The starting design was a 90-residue minibinder that sat against a largely helical face of its target, a DUF241 domain-containing protein from Pentapetalae.

Target sequence: MASLYHVRSNSFPSGSHPSSIRKEEELSKMKTWEATSTSTSKSIGTGLSLLEDLYICLEDLLNVASTQKVISNHQGEKCMEELLDGSVGILDICGITRNTMPQVKENVQALHSALRRRKGDSSIEKSVAEYNFFTKKMKKNAKQLMTSLKQMESKFGVYPILNQDQDLAAVIRVLREVITMNMSILQSLLSYMAGPASKSKSTKWLMVARLMHKKRVISCEEDSQNFNELQCVEASLSTLLSEGTNVSKVQSVRDRLEALENAIESLENGLERMFRRLVRTRANLLNIMTQ

Starting binder sequence: MSEEKKEIIKKIEELKEKYGGNEELKEVFEKAIESVKGGKTEEENYDEWQKLVRKVRNKEAKRAADLLIMEPENKKKYLKRLDKRLKKLQ

Modelled complex:
Amino acid sequence: MASLYHVRSNSFPSGSHPSSIRKEEELSKMKTWEATSTSTSKSIGTGLSLLEDLYICLEDLLNVASTQKVISNHQGEKCMEELLDGSVGILDICGITRNTMPQVKENVQALHSALRRRKGDSSIEKSVAEYNFFTKKMKKNAKQLMTSLKQMESKFGVYPILNQDQDLAAVIRVLREVITMNMSILQSLLSYMAGPASKSKSTKWLMVARLMHKKRVISCEEDSQNFNELQCVEASLSTLLSEGTNVSKVQSVRDRLEALENAIESLENGLERMFRRLVRTRANLLNIMTQ
Amino acid sequence: MSEEKKEIIKKIEELKEKYGGNEELKEVFEKAIESVKGGKTEEENYDEWQKLVRKVRNKEAKRAADLLIMEPENKKKYLKRLDKRLKKLQ
Repeated sequence: MASLYHVRSNSFPSGSHPSSIRKEEELSKMKTWEATSTSTSKSIGTGLSLLEDLYICLEDLLNVASTQKVISNHQGEKCMEELLDGSVGILDICGITRNTMPQVKENVQALHSALRRRKGDSSIEKSVAEYNFFTKKMKKNAKQLMTSLKQMESKFGVYPILNQDQDLAAVIRVLREVITMNMSILQSLLSYMAGPASKSKSTKWLMVARLMHKKRVISCEEDSQNFNELQCVEASLSTLLSEGTNVSKVQSVRDRLEALENAIESLENGLERMFRRLVRTRANLLNIMTQ
Repeated sequence: MSEEKKEIIKKIEELKEKYGGNEELKEVFEKAIESVKGGKTEEENYDEWQKLVRKVRNKEAKRAADLLIMEPENKKKYLKRLDKRLKKLQ
């Protein structure tokens, strides 16, 4: 048996074909996710899981003989080259982001260890300063990558599908949706790292609240509910430094560092799987195109 | 070593000579030659591809690295497409 997918060409008997229905279901789930997503670790993790399911469906599609024939024998190669160029940009940003995740874990672990072993104020202040220096650089880099990614998004998918075979056009549309979803997930992940959620509120709203001079109208509790794990740690560290290093506050920071470490590890694993799926899909597509 | 492998290596050497003024392209072509000569497995080629894509920043060098993940029977056609692509940038 050369390939399970090759032997199982049963995915193409009609327009109501089970593989076609599952593809539409997975695309619909991704569209819903994109419309409702937040830059939280749970939302990003959900998006990464949905994208993996979509890649599985795409892999099944690319193993269908009629799909391969359409790709290999048609003059739509310019649209396909656009897809290959766009995915290279995703791999570049993905690789830089992947390189950051171990560094985040190392810095989280170092700070957590310092808090666990040493309760002297000056030792803790040094460890917090080192952590904050790292996260400041991380945020700056994430914002730069978000800008690069937005530029890639604006240039992607502009090559017209017009004058393409209908079957080829359908394949190109699915591939473009997958690439677009990769970009959306990377944007959410980079936004998570950059921490922009607290500034998403209307500037008018903030100005009105300040003019009314009601300090607690914008309450820290509402901001805390919108914070991701990185922001929660940052806020807890600020409180720790300003109000002192009592046992309760140190334990609260340690708890948030554990939550952050778990979130970062989950995101790192999901990003690694996304990278591997994209690489496999590129190889498959490249080989189909050059048959 | 098979005649097809020798022909592929010869073509990669030609592209390395033509475009090796770009150091990143030169490195990619050198790794591709090593891969073909050493009879690398699919997994070894994916690992090397991954290293190259992370290392090189030039888009064309990243696209040239795709050569490592091509099936052997498709490498010759891809090298022709790559040559055509790189010629337009000169």

Binder helix 3 placed W49 against target L91 and V279. Helix 4 and the following loop lay along target V88, A283 and L286, while helix 5 reached target N287 and T290. Basic binder side chains paired with target E77, E81, D85 and D92. All structures and binding effects described here were computed and would need to be confirmed by experiment.

The R63L/M70K mutant was expected to be a far weaker binder than the starting design. Binder R63 had formed salt bridges with target E81 and D85, and M70 had rested on target L286 and T290. Leucine cannot pair with acids, and lysine brought charge to a partly nonpolar patch. Either could have contributed, but the mutant could not be placed reliably.

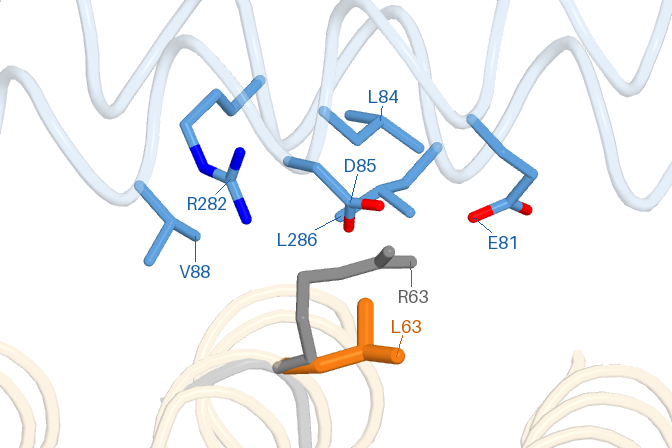
R63L near target E81, D85 and V88, with the mutant overlaid on the earlier pose (old side chain gray, new one orange, target residues blue). Each close-up shows one of several predicted models, with close polar atoms joined by dashes; the text counts only contacts that most of the models share.

R54K/D66T was predicted to diminish binding. Binder R54 had sat near the like-charged target R98, whereas K54 made no lasting contact. Threonine could not reproduce the salt bridge from D66 to target R282, and the binder adopted a different pose, with T66 against target E125. Losing that charge pair may have loosened the original arrangement.

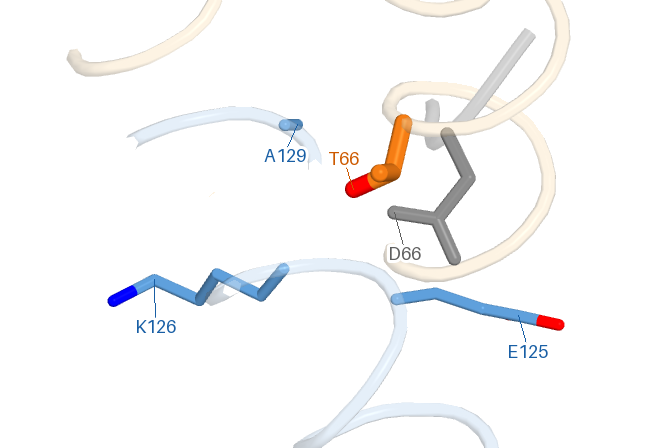
D66T near target E125, K126 and A129, with the old binder overlaid on the new pose.

V53I was predicted to be advantageous, and this mutant became the current lead. In helix 3, valine had only grazed target L91, while the longer isoleucine packed against target D92, probably filling the interface better. Binder R54 also exchanged its proximity to target R98 for a hydrogen bond with target N99.

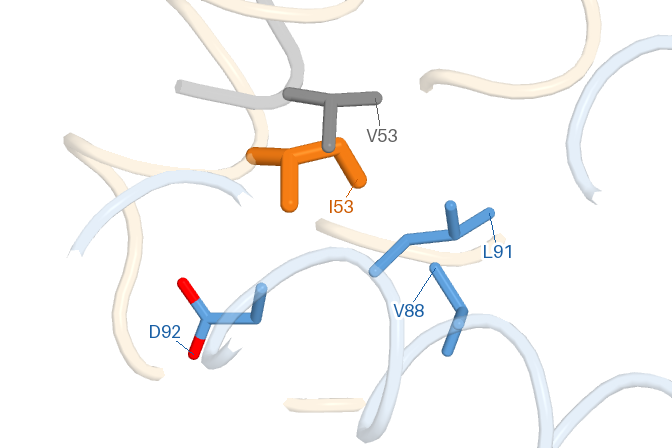
V53I beside target V88, L91 and D92.

For R63F/K77I, the predicted effect was severely damaging. Binder F63 lay against target L84 and D85 but lacked the arginine's salt bridges. In helix 5, I77 still touched target T290 without the lysine's hydrogen bond to the backbone of target Q291. Binder R81 lost its salt bridges too. Nonpolar contact apparently made a poor replacement for these polar interactions.

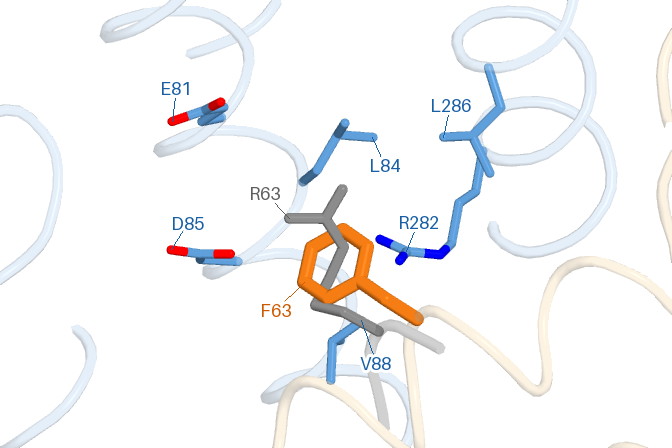
R63F among target E81, L84, D85, V88 and R282.

E42S/N74D was expected to yield a stronger binder and replaced the current lead. Neither residue at binder position 42 engaged the target consistently. N74 had hydrogen-bonded to target N287, whereas D74, in a shifted pose, formed a salt bridge with target R280 and packed against target A283. Binder Q50 gained a hydrogen bond to target D92. The new charge pair may have helped, although the substitutions were not separated.

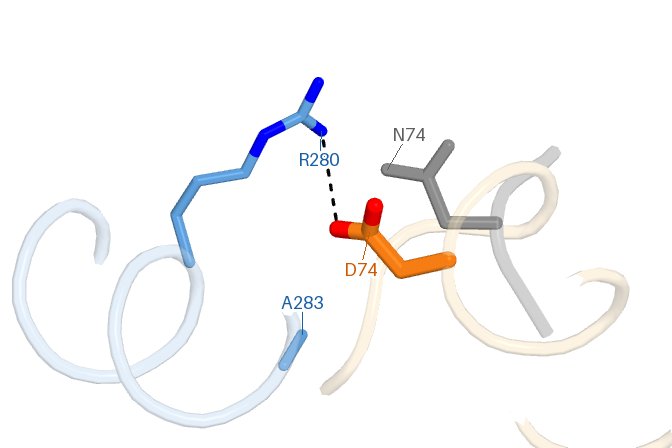
N74D near target R280 and A283, with the old binder overlaid on the new pose.

A large predicted drop in binding followed K59V/K88H, which gave no dependable pose. Binder K59 in helix 4 had paired with target D85, and K88 in helix 5 with target E77. Valine is uncharged and histidine mostly so, suggesting that these target acids were left without suitable partners.

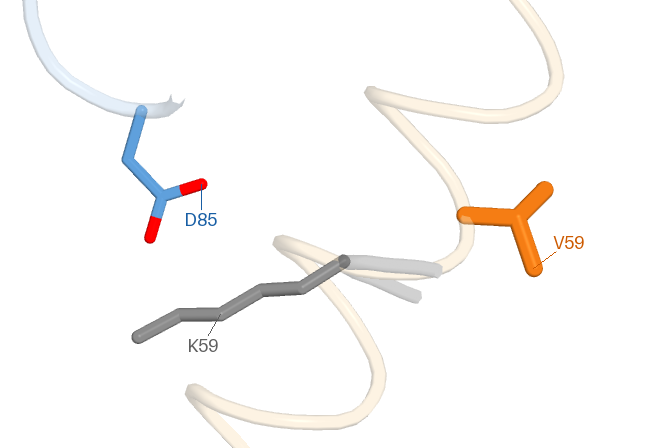
K59V near target D85, with the mutant overlaid on the earlier pose.

On its own, W49Y was predicted to be highly damaging. The binder's tryptophan had spanned target V88, L91 and D92, while tyrosine contacted target L91 and F275. The smaller, more polar ring probably covered this mostly hydrophobic surface less well.

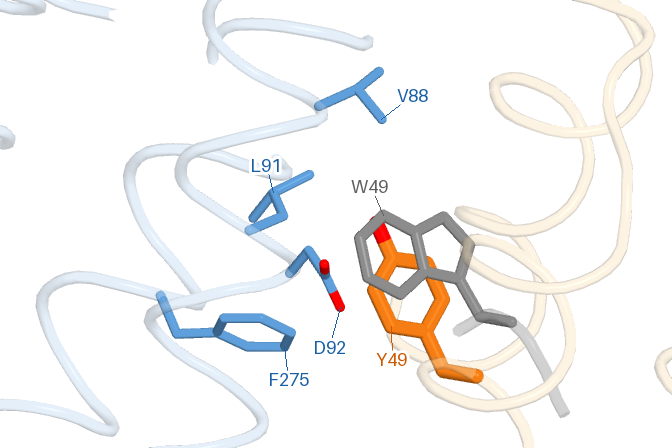
W49Y beside target V88, L91, D92 and F275.

The Y78R mutant was expected to bind much more weakly. Binder Y78, in helix 5, had packed against target L286, and with arginine no convincing complex emerged. A flexible, charged side chain was presumably a poor substitute for an aromatic ring against leucine.

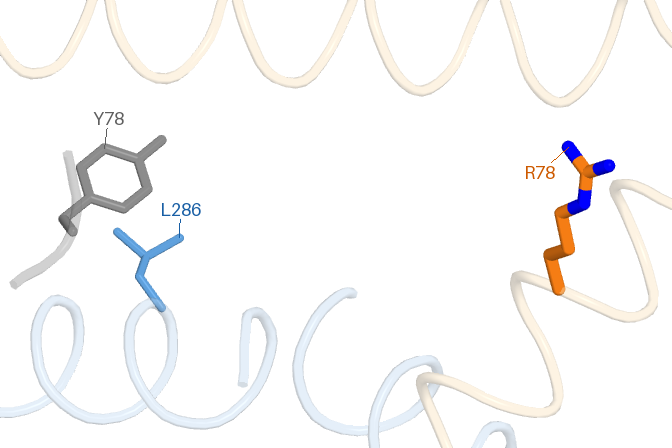
Y78R near target L286, with the mutant overlaid on the earlier pose.

Y46D/R54E was predicted to diminish binding sharply, and its pose was unresolved. In helix 3, Y46 had rested on target F275 and R54 had formed a salt bridge with target D92. The substitutions removed an aromatic contact and reversed a charge facing an acid, so either was a plausible cause.

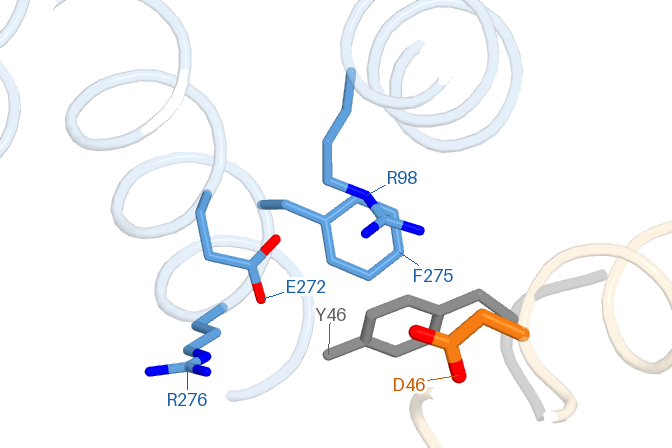
Y46D near target R98, E272, F275 and R276, with the mutant overlaid on the earlier pose.

With Q50E/Y78Q, the design was expected to be a weaker binder. Binder Q50 had hydrogen-bonded to target D92, which glutamate would tend to repel. In the different pose that resulted, E50 lay against target V279, and Q78 only brushed target E81 in place of the tyrosine's contact with target L286. This again hinted that the ring at position 78 was useful in this lead.

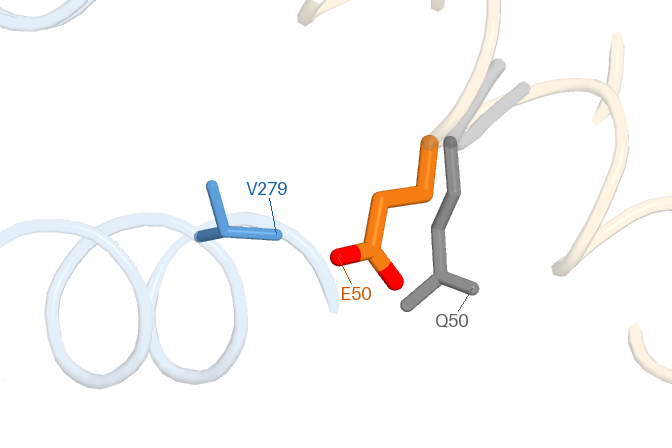
Q50E near target V279, with the old binder overlaid on the new pose.

D74N/K77R was predicted to boost binding and was carried forward as the current lead. The restored binder N74 gave up the salt bridge with target R280 and again hydrogen-bonded to target N287. K77 had packed against target N287, while R77, with its broader hydrogen-bonding group, reached the backbone of target T290. The pose shifted, and binder E43 now paired with target R280. The acid at position 74 was therefore dispensable in this combination.

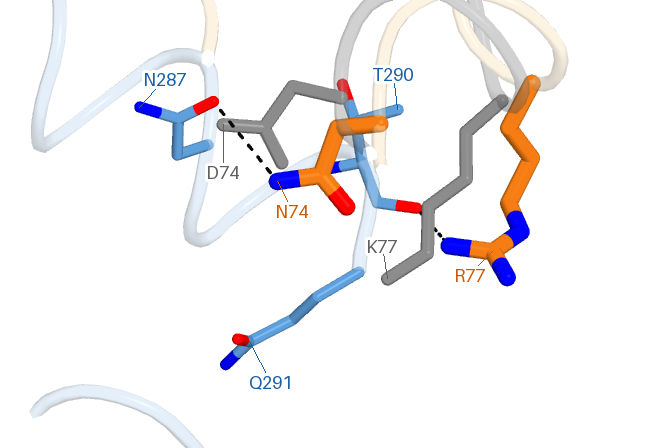
D74N and K77R near target N287, T290 and Q291, with the old binder overlaid on the new pose.

The N22D/W49Y mutant was expected to be a much weaker binder. Binder N22 lay in a loop with no persistent target contact, whereas W49 had packed against target L91, V279 and R282. No reliable pose was obtained. Given the earlier result for W49Y alone, loss of the tryptophan was the likelier cause.

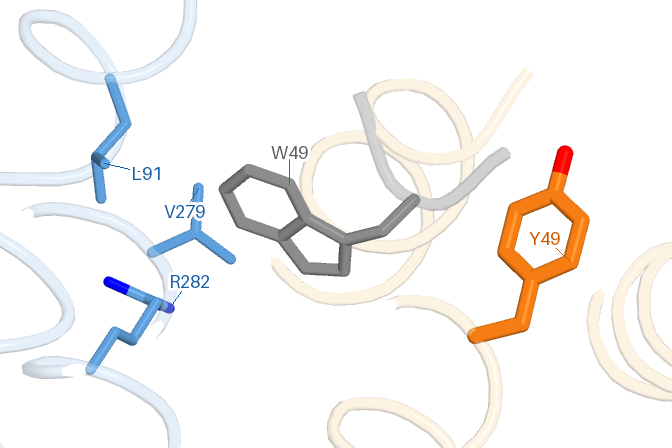
W49Y near target L91, V279 and R282, with the mutant overlaid on the earlier pose.

Binding was predicted to fall steeply with D66H, and the binder's placement became uncertain. In helix 4, D66 had formed a salt bridge with target R282 and touched target L286. Histidine is bulkier and lacks the negative charge. Together with the mutant containing D66T, this pointed to a need for an acid opposite target R282.

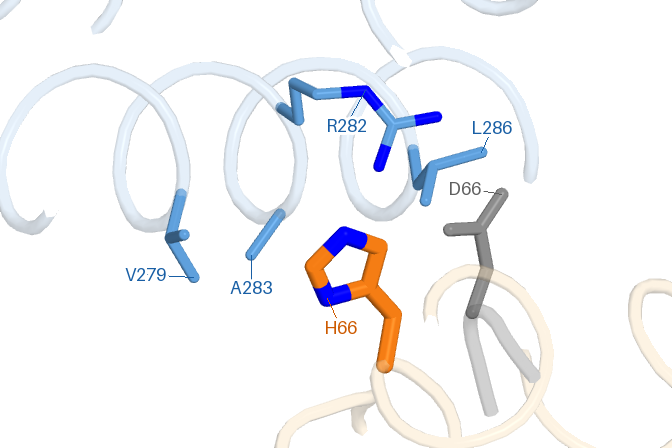
D66H beside target V279, R282, A283 and L286.

K59P/I69G was predicted to be damaging. Binder P59 lost the lysine's salt bridge with target D85 and scarcely reached target V88. I69 had nestled among target V279, R282, A283 and L286, whereas G69 offered only a backbone hydrogen bond to target N287, and the pose shifted. Proline and glycine may also have destabilized helix 4.

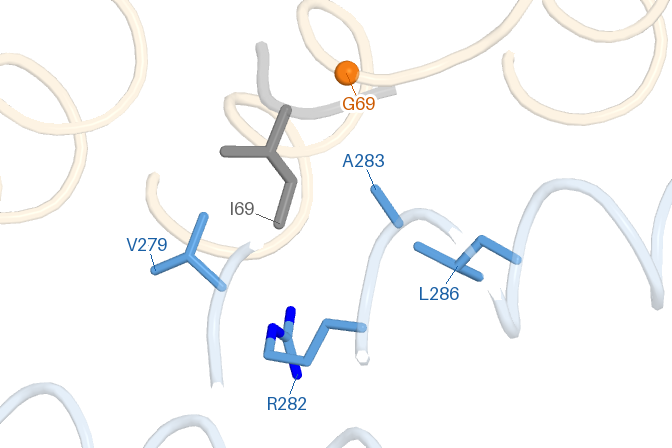
I69G beside target V279, R282, A283 and L286.

R54E/N74L was predicted to be tolerated, with little change in binding, and the current lead was retained. Binder E54 kept the arginine's contact with target I96 and added hydrogen bonds to its backbone and to target N99, perhaps offsetting repulsion from target D92. L74 replaced the hydrogen bond to target N287 with packing against that residue and target Q291. The result cast suspicion on Y46D in the earlier Y46D/R54E mutant, although the leads differed in pose.

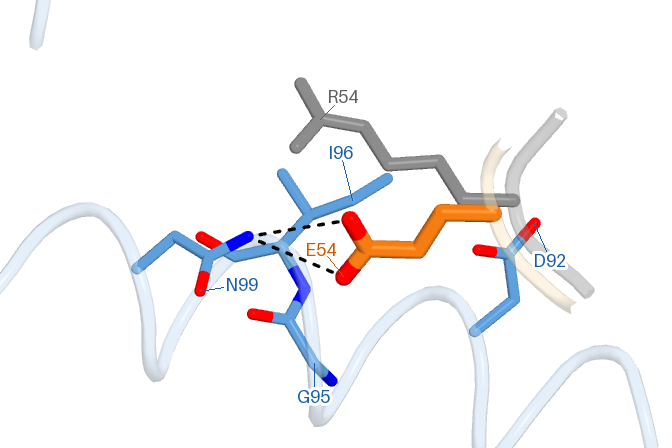
R54E beside target D92, G95, I96 and N99.

The best design overall carried E42S/V53I/K77R, with position 74 returned to asparagine. It had a confidently modelled interface and was expected to be a far stronger binder than the starting design.

Final binder sequence: MSEEKKEIIKKIEELKEKYGGNEELKEVFEKAIESVKGGKTSEENYDEWQKLIRKVRNKEAKRAADLLIMEPENKKRYLKRLDKRLKKLQ

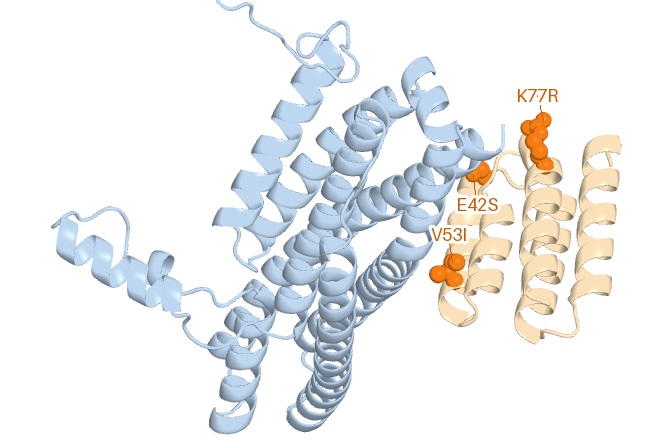
The final complex, with the target pale blue, the binder pale orange and side chains that differ from the start as orange spheres.

Overall, the predictions favored a hydrophobic center with matched charges around it. Binder W49 and I53 covered target V88, L91 and V279, and single substitutions supported tryptophan over tyrosine and isoleucine over valine. Y46, I69 and M70 extended the packing toward target R276, L286 and T290, but were changed only in pairs. Tyrosine was preferred at binder position 78, at least in the pose where it met target L286.

Among the polar contacts, the predictions favored an acid at binder position 66 facing target R282, and basic residues at 59 and 63 facing target E81 and D85. A long hydrogen-bond donor at binder position 77 suited the target backbone near T290, while positions 54 and 74 appeared more permissive. The changes to avoid were shrinking the central nonpolar side chains, placing charge on hydrophobic contacts and neutralizing the salt bridges of helix 4.